The target was a DUF4352 domain-containing protein from an unclassified Rhodococcus.

Target sequence: MDQTPPPSPEIPEVAMGETVTITQEQYGPTQGVTGTGTVTVSDYGAITPAQAEAYVLSLHGNEYTAWVEIENLTGEFVYNSLYFELHTPEGDIVTASSLAPDPDLGSGNIRTGDRRRGTIMFEVPQGMTPDEMVLIDTDGSTAMAVWTLSQQ

Starting minibinder sequence: SVESVTITLPTLEELKENPEAVIEMEDDDGDTRYIPVMKNAEKQLKIIKNILKDLEPDEQIIEYDGEEIELTEDEAFDELREILKAYEELLSQ

Co-folded model of the target and the binder:
Amino acid sequence: MDQTPPPSPEIPEVAMGETVTITQEQYGPTQGVTGTGTVTVSDYGAITPAQAEAYVLSLHGNEYTAWVEIENLTGEFVYNSLYFELHTPEGDIVTASSLAPDPDLGSGNIRTGDRRRGTIMFEVPQGMTPDEMVLIDTDGSTAMAVWTLSQQ
Amino acid sequence: SVESVTITLPTLEELKENPEAVIEMEDDDGDTRYIPVMKNAEKQLKIIKNILKDLEPDEQIIEYDGEEIELTEDEAFDELREILKAYEELLSQ
């Protein structure tokens, strides 16, 4: 009996603060062409007092934020804060909120040579302990990169 | 911000024939976003709404199956949600 699972396709897995290169397939008139950009995620943690002061909506006490920087090297790079997810070892998933403290990442397309940066926010249910942040492809399901969260 | 956004949705027949069919979101500044249909309808709706929140258009219109539906904040988003749920059902087979 062969109990060794086949190896999974490899995607970059890096520490918080490290940069990954993402190849993103284009859709529409440029379908079949790949675009390439870099993504850096840093500073994952509970919302800070400064961020809370800048955030005008009510907080629930379970907010976590991270800083995202994206540079597009070729083609167009499509981004949306909702493509970021937190994963737990148990298989739970928390998708980023559509709202975040300013300056928020938001959504858009980044032209070649341009950059976008901003905050993403998660509302993590009590009792969940995420250990990874995953960037999902525009298809809504394919993992493109993983940032391991700090362990303490 | 933009004056208008038109969201063009594939029919179920188009999606069945081409699983890579896209939702087109065209604004009047000349930008078009091409978003593949995803299995998770509620996530898809949130992604579309996040884009609309950022563009802040005065008018937002759905084109689906030869008809135009002007999005209001209530009834038309429910209709959009039902179309996306139909995609989810199709893609989950």
């Amino acid at each position: 009996m062969d109990q060794t699972p086949p190896p999974s396709p490899e995607i970059p897995e890096v520490a918080m603060g490290e940069t990954v290169t993402i190849t993103q397939e284009q859709y529409g008139p440029t379908q079949g062409v790949t675009g390439t950009g870099t993504v850096t995620v840093s500073d994952y943690g509970a919302i800070t007092p400064a961020q809370a002061e800048a955030y005008v909506l009510s907080l629930h006490g379970n907010e976590y934020t991270a800083w995202v920087e994206i540079e597009n090297l070729t083609g167009e790079f499509v981004y949306n804060s909702l493509y970021f997810e937190l994963h737990t070892p148990e298989g739970d998933i928390v998708t980023a909120s559509s709202l975040a403290p300013d300056p928020d990442l938001g959504s858009g397309n980044i032209r070649t040579g341009d950059r976008r940066r901003g905050t993403i926010m998660f509302e993590v249910p009590q009792g969940m302990t995420p250990d990874e942040m995953v960037l999902i492809d525009t298809d809504g399901s394919t993992a493109m990169a993983v940032w391991t969260l700090s362990q303490q | 911000s933009v004056e208008s956004v038109t969201i063009t949705l594939p029919t179920l027949e188009e999606l069945k024939e081409n699983p890579e069919a896209v939702i087109e979101m065209e604004d009047d500044d000349g930008d078009t976003r091409y978003i593949p249909v995803m299995k998770n309808a509620e996530k898809q709706l949130k992604i579309i709404k996040n884009i609309l929140k950022d563009l802040e258009p005065d008018e937002q219109i759905i084109e689906y199956d030869g008809e135009e539906i002007e999005l209001t904040e209530d009834e038309a988003f429910d209709e959009l949600r039902e179309i996306l749920k139909a995609y989810e059902e199709l893609l989950s087979q």

All structures and binding effects described here came from computer predictions of the complex, and none was measured.

The first step, P36M/M38D, was expected to hurt badly, and the binder no longer had a reliable placement. Its P36, in the third strand, had rested against target Y27 and T138, while M38 in the following loop lay over target D139 and G140. An aspartate there may have been repelled by D139, although the loss of the compact, rigid proline could also have mattered.

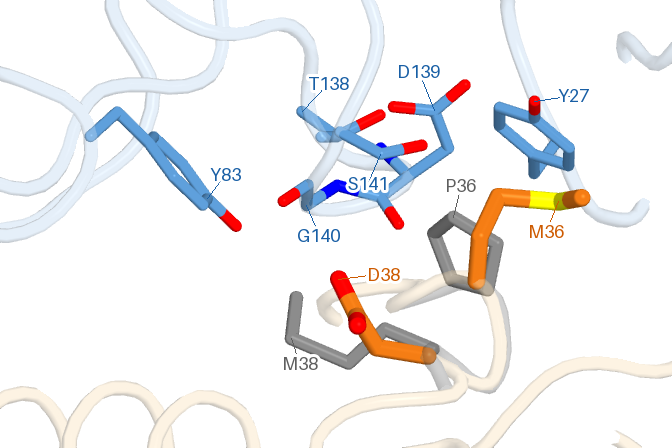
Binder edits P36M/M38D on the earlier pose near target Y27, T138, D139 and G140, with old side chains gray, new ones orange and target residues blue. The close-ups each come from a single predicted structure, whose polar contacts are dashed; the text goes by what most predictions agree on, which may be fewer bonds.

With V22L/R33A, the modelled interaction became much weaker and the pose uncertain. Binder V22, in the second strand, had packed against target Y27, and R33, in the third, had only grazed target S107, G108 and N109. Leucine might have crowded the tyrosine, or alanine left a gap, but the paired edits could not separate these possibilities.

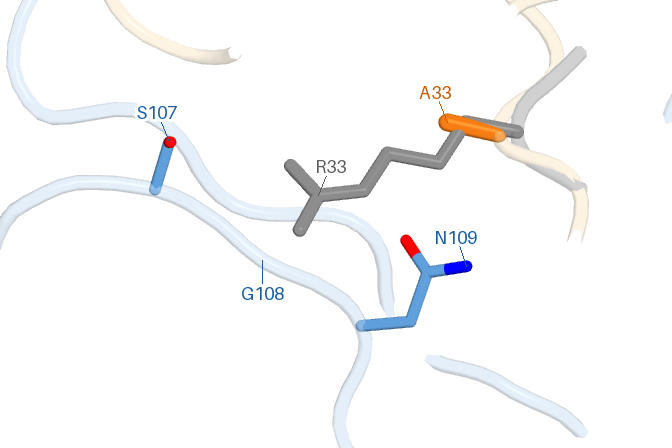
Binder edit R33A, overlaid on the earlier pose beside target S107, G108 and N109.

K46H alone was expected to do considerable harm, leaving no dependable model of the complex. Binder K46, in the second helix, had leaned on target L82. Lysine's flexible hydrocarbon stem can cover a leucine while its charge stays in water, an arrangement that a shorter, polar ring probably could not reproduce.

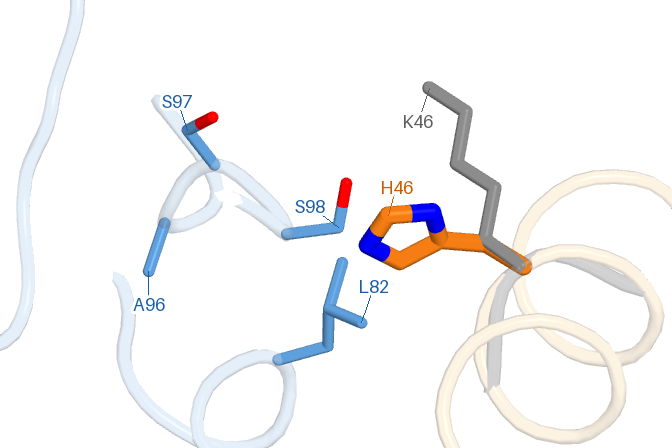
Binder edit K46H, placed on the earlier pose near target L82 and S98.

The next step, I35D/I47R, also weakened the modelled interaction sharply, and no convincing pose emerged. Binder I35, in the third strand, had made only glancing contact with target Y83. In the second helix, however, I47 had nestled against target N80, L82 and Y83 and formed a backbone hydrogen bond with N80. Both edits put charges in place of hydrophobic groups, plausibly a poor match for this largely nonpolar patch.

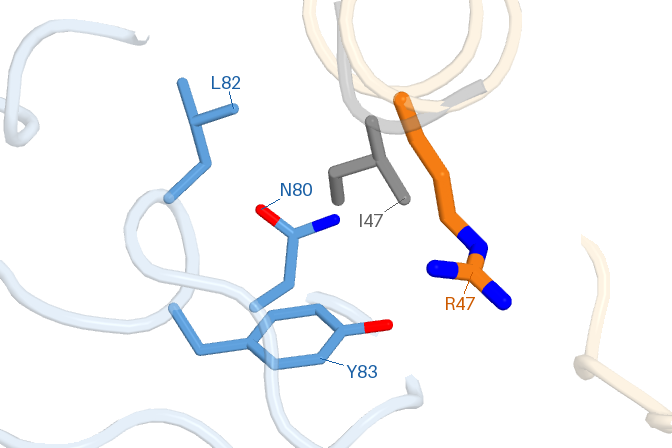
Binder edit I47R, superimposed on the earlier pose with target N80, L82 and Y83.

R33N left the modelled interaction essentially unchanged. In place of arginine's light contact with target S107 through N109, the binder's asparagine made a hydrogen bond to N109. The position apparently did not require a positive charge, and the new bond may merely have replaced one to water. The starting design remained the running best.

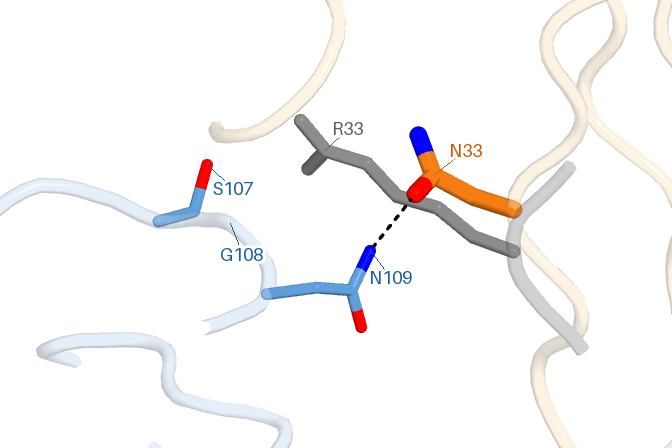
Binder edit R33N alongside target S107, G108 and N109.

D54E was expected to hurt severely, with the binder's position becoming unclear. Binder D54, in the second helix, had hydrogen bonded to target S107, including its backbone, despite lying near the like charge of target D104. Glutamate kept the charge but added a methylene group, suggesting that these bonds depended on aspartate's exact reach.

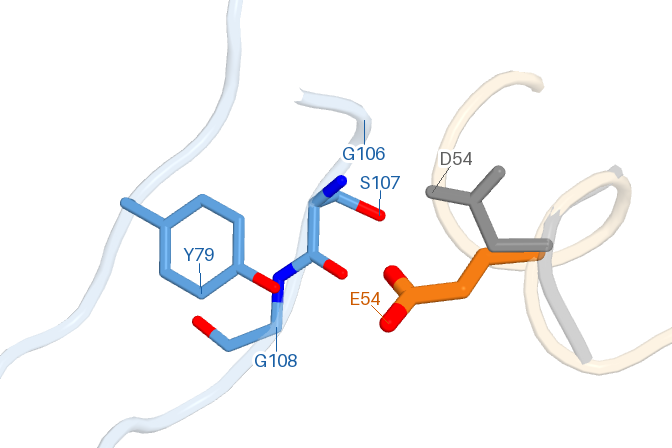
Binder edit D54E, laid onto the earlier pose next to target G106, S107 and G108.

The modelled interaction grew stronger with E20K/N40D. Binder E20, in a loop, had hydrogen bonded to target Q31, whereas the lysine formed a salt bridge with target E25 and packed against E25 and Y27. Binder position 40, also in a loop, made no lasting target contact in either form. Charge complementarity at position 20 was a likely explanation, though neither edit was tested alone. Both were carried forward in the new running best.

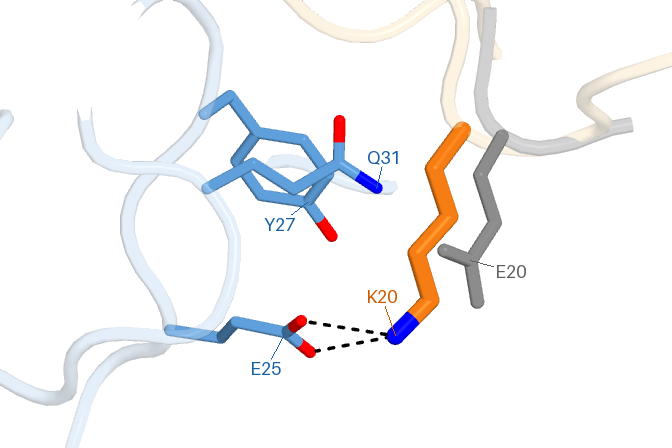
Binder edit E20K with target E25, Y27 and Q31.

I51Q made the modelled interaction much weaker. Binder I51, in the second helix, had just brushed target N80 and S107. The glutamine found no persistent partner, and the binder shifted on the target. The loss of such light contacts did not by itself explain so large a change.

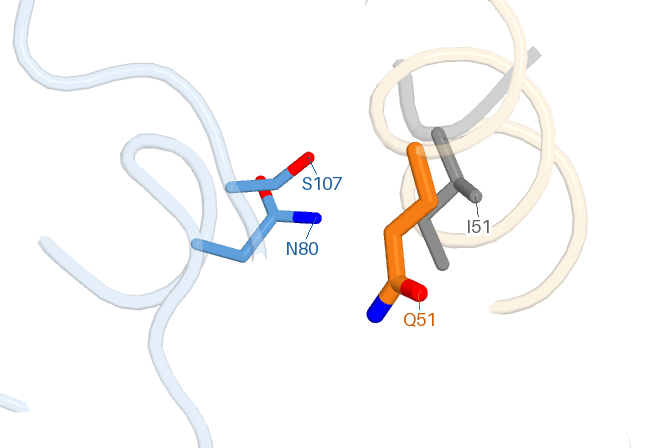
Binder edit I51Q near target N80 and S107.

K46Y/D54Q was expected to be very damaging and gave no trustworthy pose. In the running best, binder K46 only skimmed target L82, while D54 retained its hydrogen bonds to target S107. Glutamine removed the charge near target D104, but, like glutamate, it may have been too long for the serine site. The bulky tyrosine at position 46 could equally have been responsible.

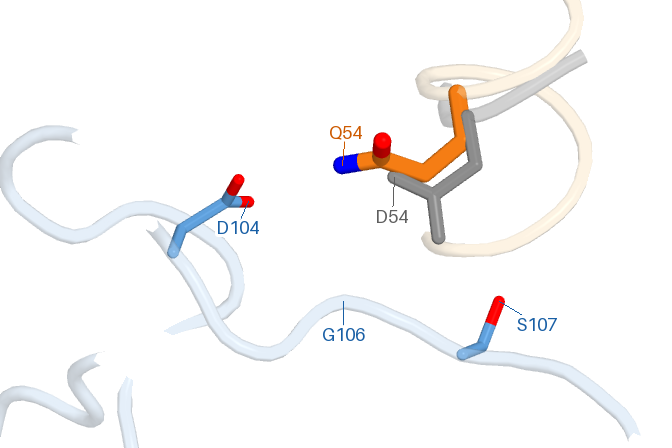
Binder edit D54Q, overlaid on the earlier pose with target D104, G106 and S107.

R33K/K43V greatly weakened the modelled interaction, again leaving the placement unresolved. Binder R33 had been hydrogen bonding to target S107 in the running best. K43, in the binder's second helix, had formed a salt bridge with target E85 and a hydrogen bond to the backbone of G140. Valine's side chain could supply neither, which offered a plausible cause, although R33K may have contributed.

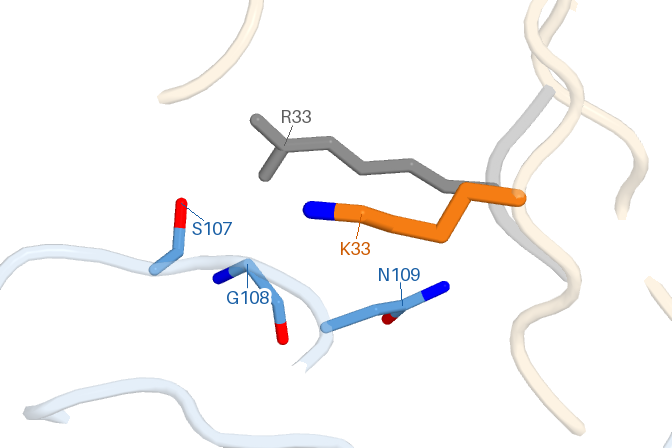
Binder edit R33K, set on the earlier pose beside target S107, G108 and N109.

The combination I51Q/L90V was expected to help. This time the binder's Q51 packed against target S107, while position 90, in the third helix, had no stable target contact before or after. Elsewhere, binder N18 gained a hydrogen bond to target Q31, and K20 formed a backbone-to-backbone bond with target G28, against which V22 now packed in place of Y34. Since I51Q alone had fared so poorly, the result seemed to depend on L90V, for reasons the contacts did not reveal. Both edits joined the running best.

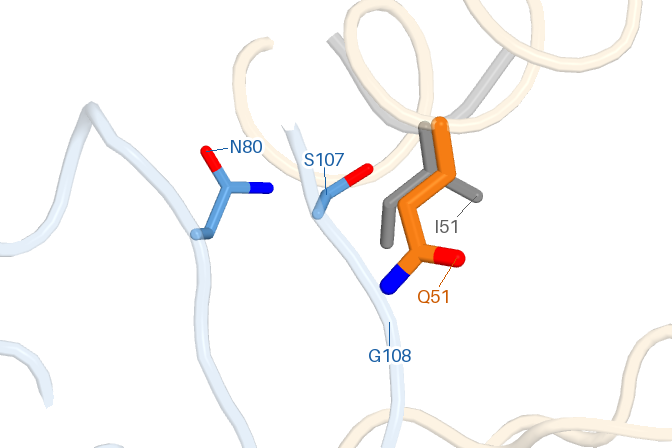
Binder edit I51Q among target N80, S107 and G108.

Under R33K/M38Q, the modelled interaction weakened substantially. The binder's lysine lost arginine's hydrogen bond to the backbone of target S107 and only grazed N109. Binder M38 had covered target T138, D139 and G140, whereas glutamine packed only on D139 and hydrogen bonded to the T138 backbone. Binder N50 also lost its packing on target N80, and K53 its contacts with target S98. The new bond apparently did not offset these losses, which could not be assigned to one edit.

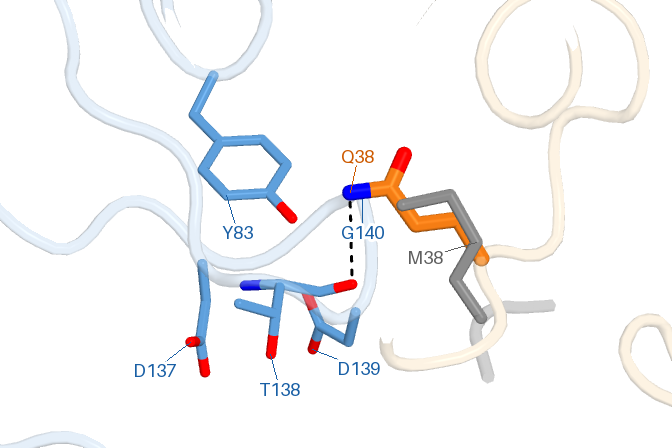
Binder edit M38Q beside target T138, D139 and G140.

M38S on its own was expected to hurt a great deal. The binder's small serine scarcely reached target D139, giving up methionine's coverage of the loop from T138 to G140. Binder R33 and Y34 gained some packing, but K20 lost its packing on target E25 and Y27, and N18 its bond to Q31. This isolated edit suggested that a long, nonpolar side chain at position 38 helped to seat the whole binder.

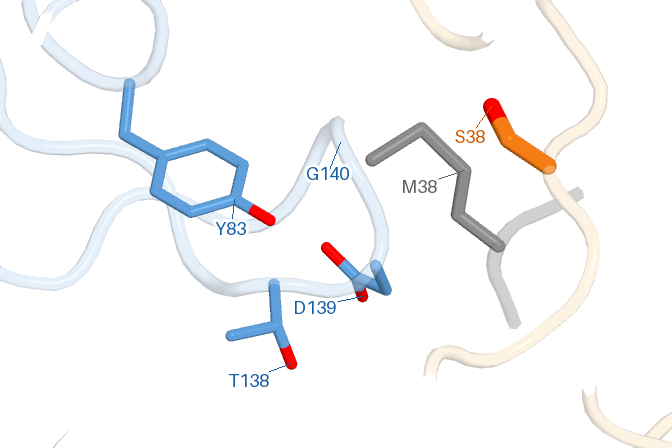
Binder edit M38S near target Y83, T138, D139 and G140.

A far weaker modelled interaction followed M38H/Q51H, with no well-defined pose. Binder M38 had lain along target T138 through G140, and Q51 against target S107. Rigid histidine rings may have fitted these surfaces less readily than flexible chains, but either edit could have caused the loss.

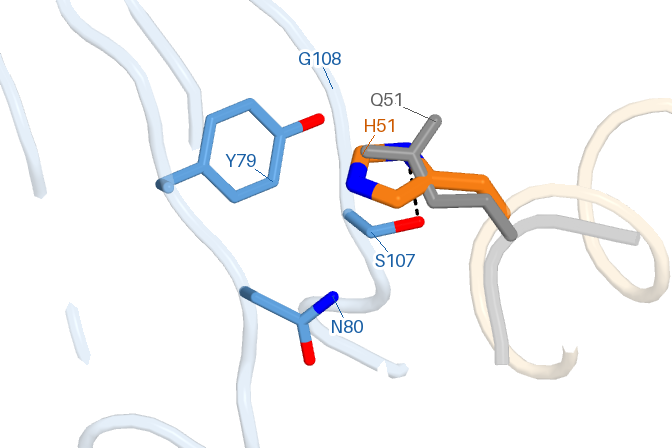
Binder edit Q51H, superimposed on the earlier pose near target N80, S107 and G108.

R33L strengthened the modelled interaction. The binder gave up arginine's hydrogen bond to the target S107 backbone, and the leucine packed against target V78 and N109 instead. Covering the valine with a hydrophobic side chain probably offered something that the asparagine and lysine variants had not. Binder D31 also gained a salt bridge with target R111, and Y34 packed on target Y27 and G28, although N18 and K20 lost contacts with Q31 and K20 lost its backbone bond to G28. R33L was kept in the running best.

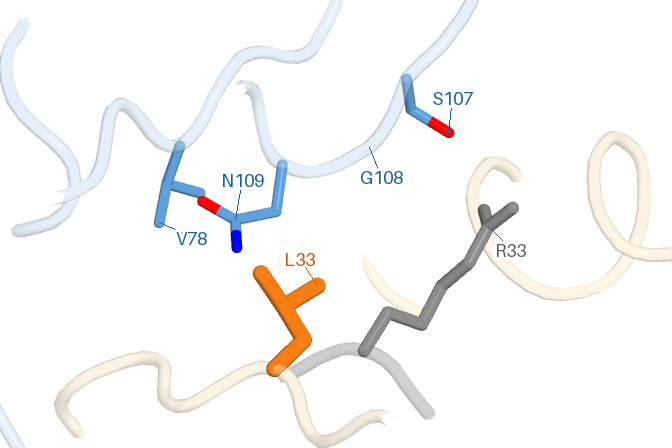
Binder edit R33L with target V78, S107, G108 and N109.

K20L/Q51V was expected to hurt. Binder K20 had formed a salt bridge with target E25, and Q51 had by now both packed on and hydrogen bonded to target S107. The variant adopted a different pose, with L20 against target T138 and V51 just reaching target S98. Removing both polar anchors may have let the binder relocate, though their separate contributions remained unknown.

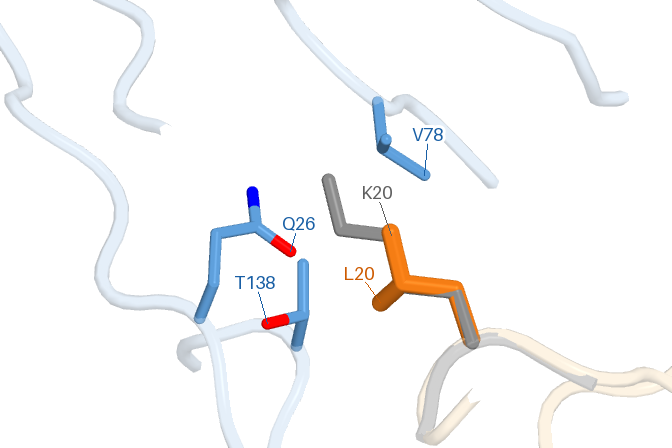
Binder edit K20L near target Q26, V78 and T138, with the old binder laid onto the new pose.

With I47M, the modelled interaction became much weaker. The binder's methionine kept the backbone hydrogen bond to target N80 and the packing against N80, L82 and Y83, so the contacts did not explain the result. Isoleucine's branched, less flexible shape may simply have fitted the patch better.

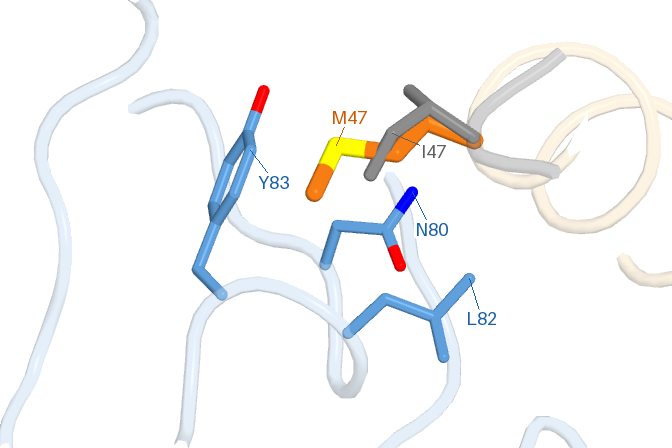
Binder edit I47M against target N80, L82 and Y83.

The best design overall carried E20K/R33L/N40D/I51Q/L90V. Its modelled interaction was much stronger than that of the starting design, and its interface was predicted with confidence.

Final minibinder sequence: SVESVTITLPTLEELKENPKAVIEMEDDDGDTLYIPVMKDAEKQLKIIKNQLKDLEPDEQIIEYDGEEIELTEDEAFDELREILKAYEEVLSQ

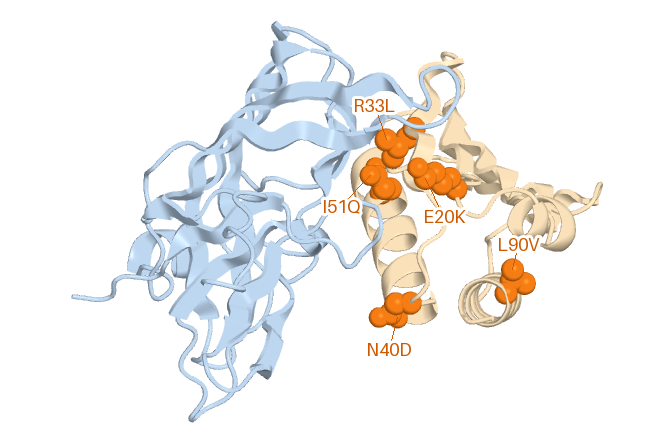
The whole final complex, with the target pale blue, the binder pale orange and side chains that differ from the start as orange spheres.

For this target, the predictions favored closely fitted nonpolar side chains at three binder positions: isoleucine at 47 against target N80, L82 and Y83, methionine at 38 over target D139 and G140, and leucine at 33 against target V78 and N109. Binder V22, Y34 and P36 gathered around target Y27, while N50 hydrogen bonded to target N80 and S81 and K53 packed on target S98 and L99, although none of these was edited alone.

Around that packing, the favored design paired binder K20, K43 and D31 with the opposite charges of target E25, E85 and R111. Target S107 was best served by a short aspartate at binder position 54, with glutamine at 51 favored only in the company of L90V. The predictions argued against lengthening D54, putting a ring in place of K46, making M38 small or polar, and exchanging I47 even for another hydrophobic residue. Throughout, the size and shape of a side chain appeared to matter as much as its chemical class.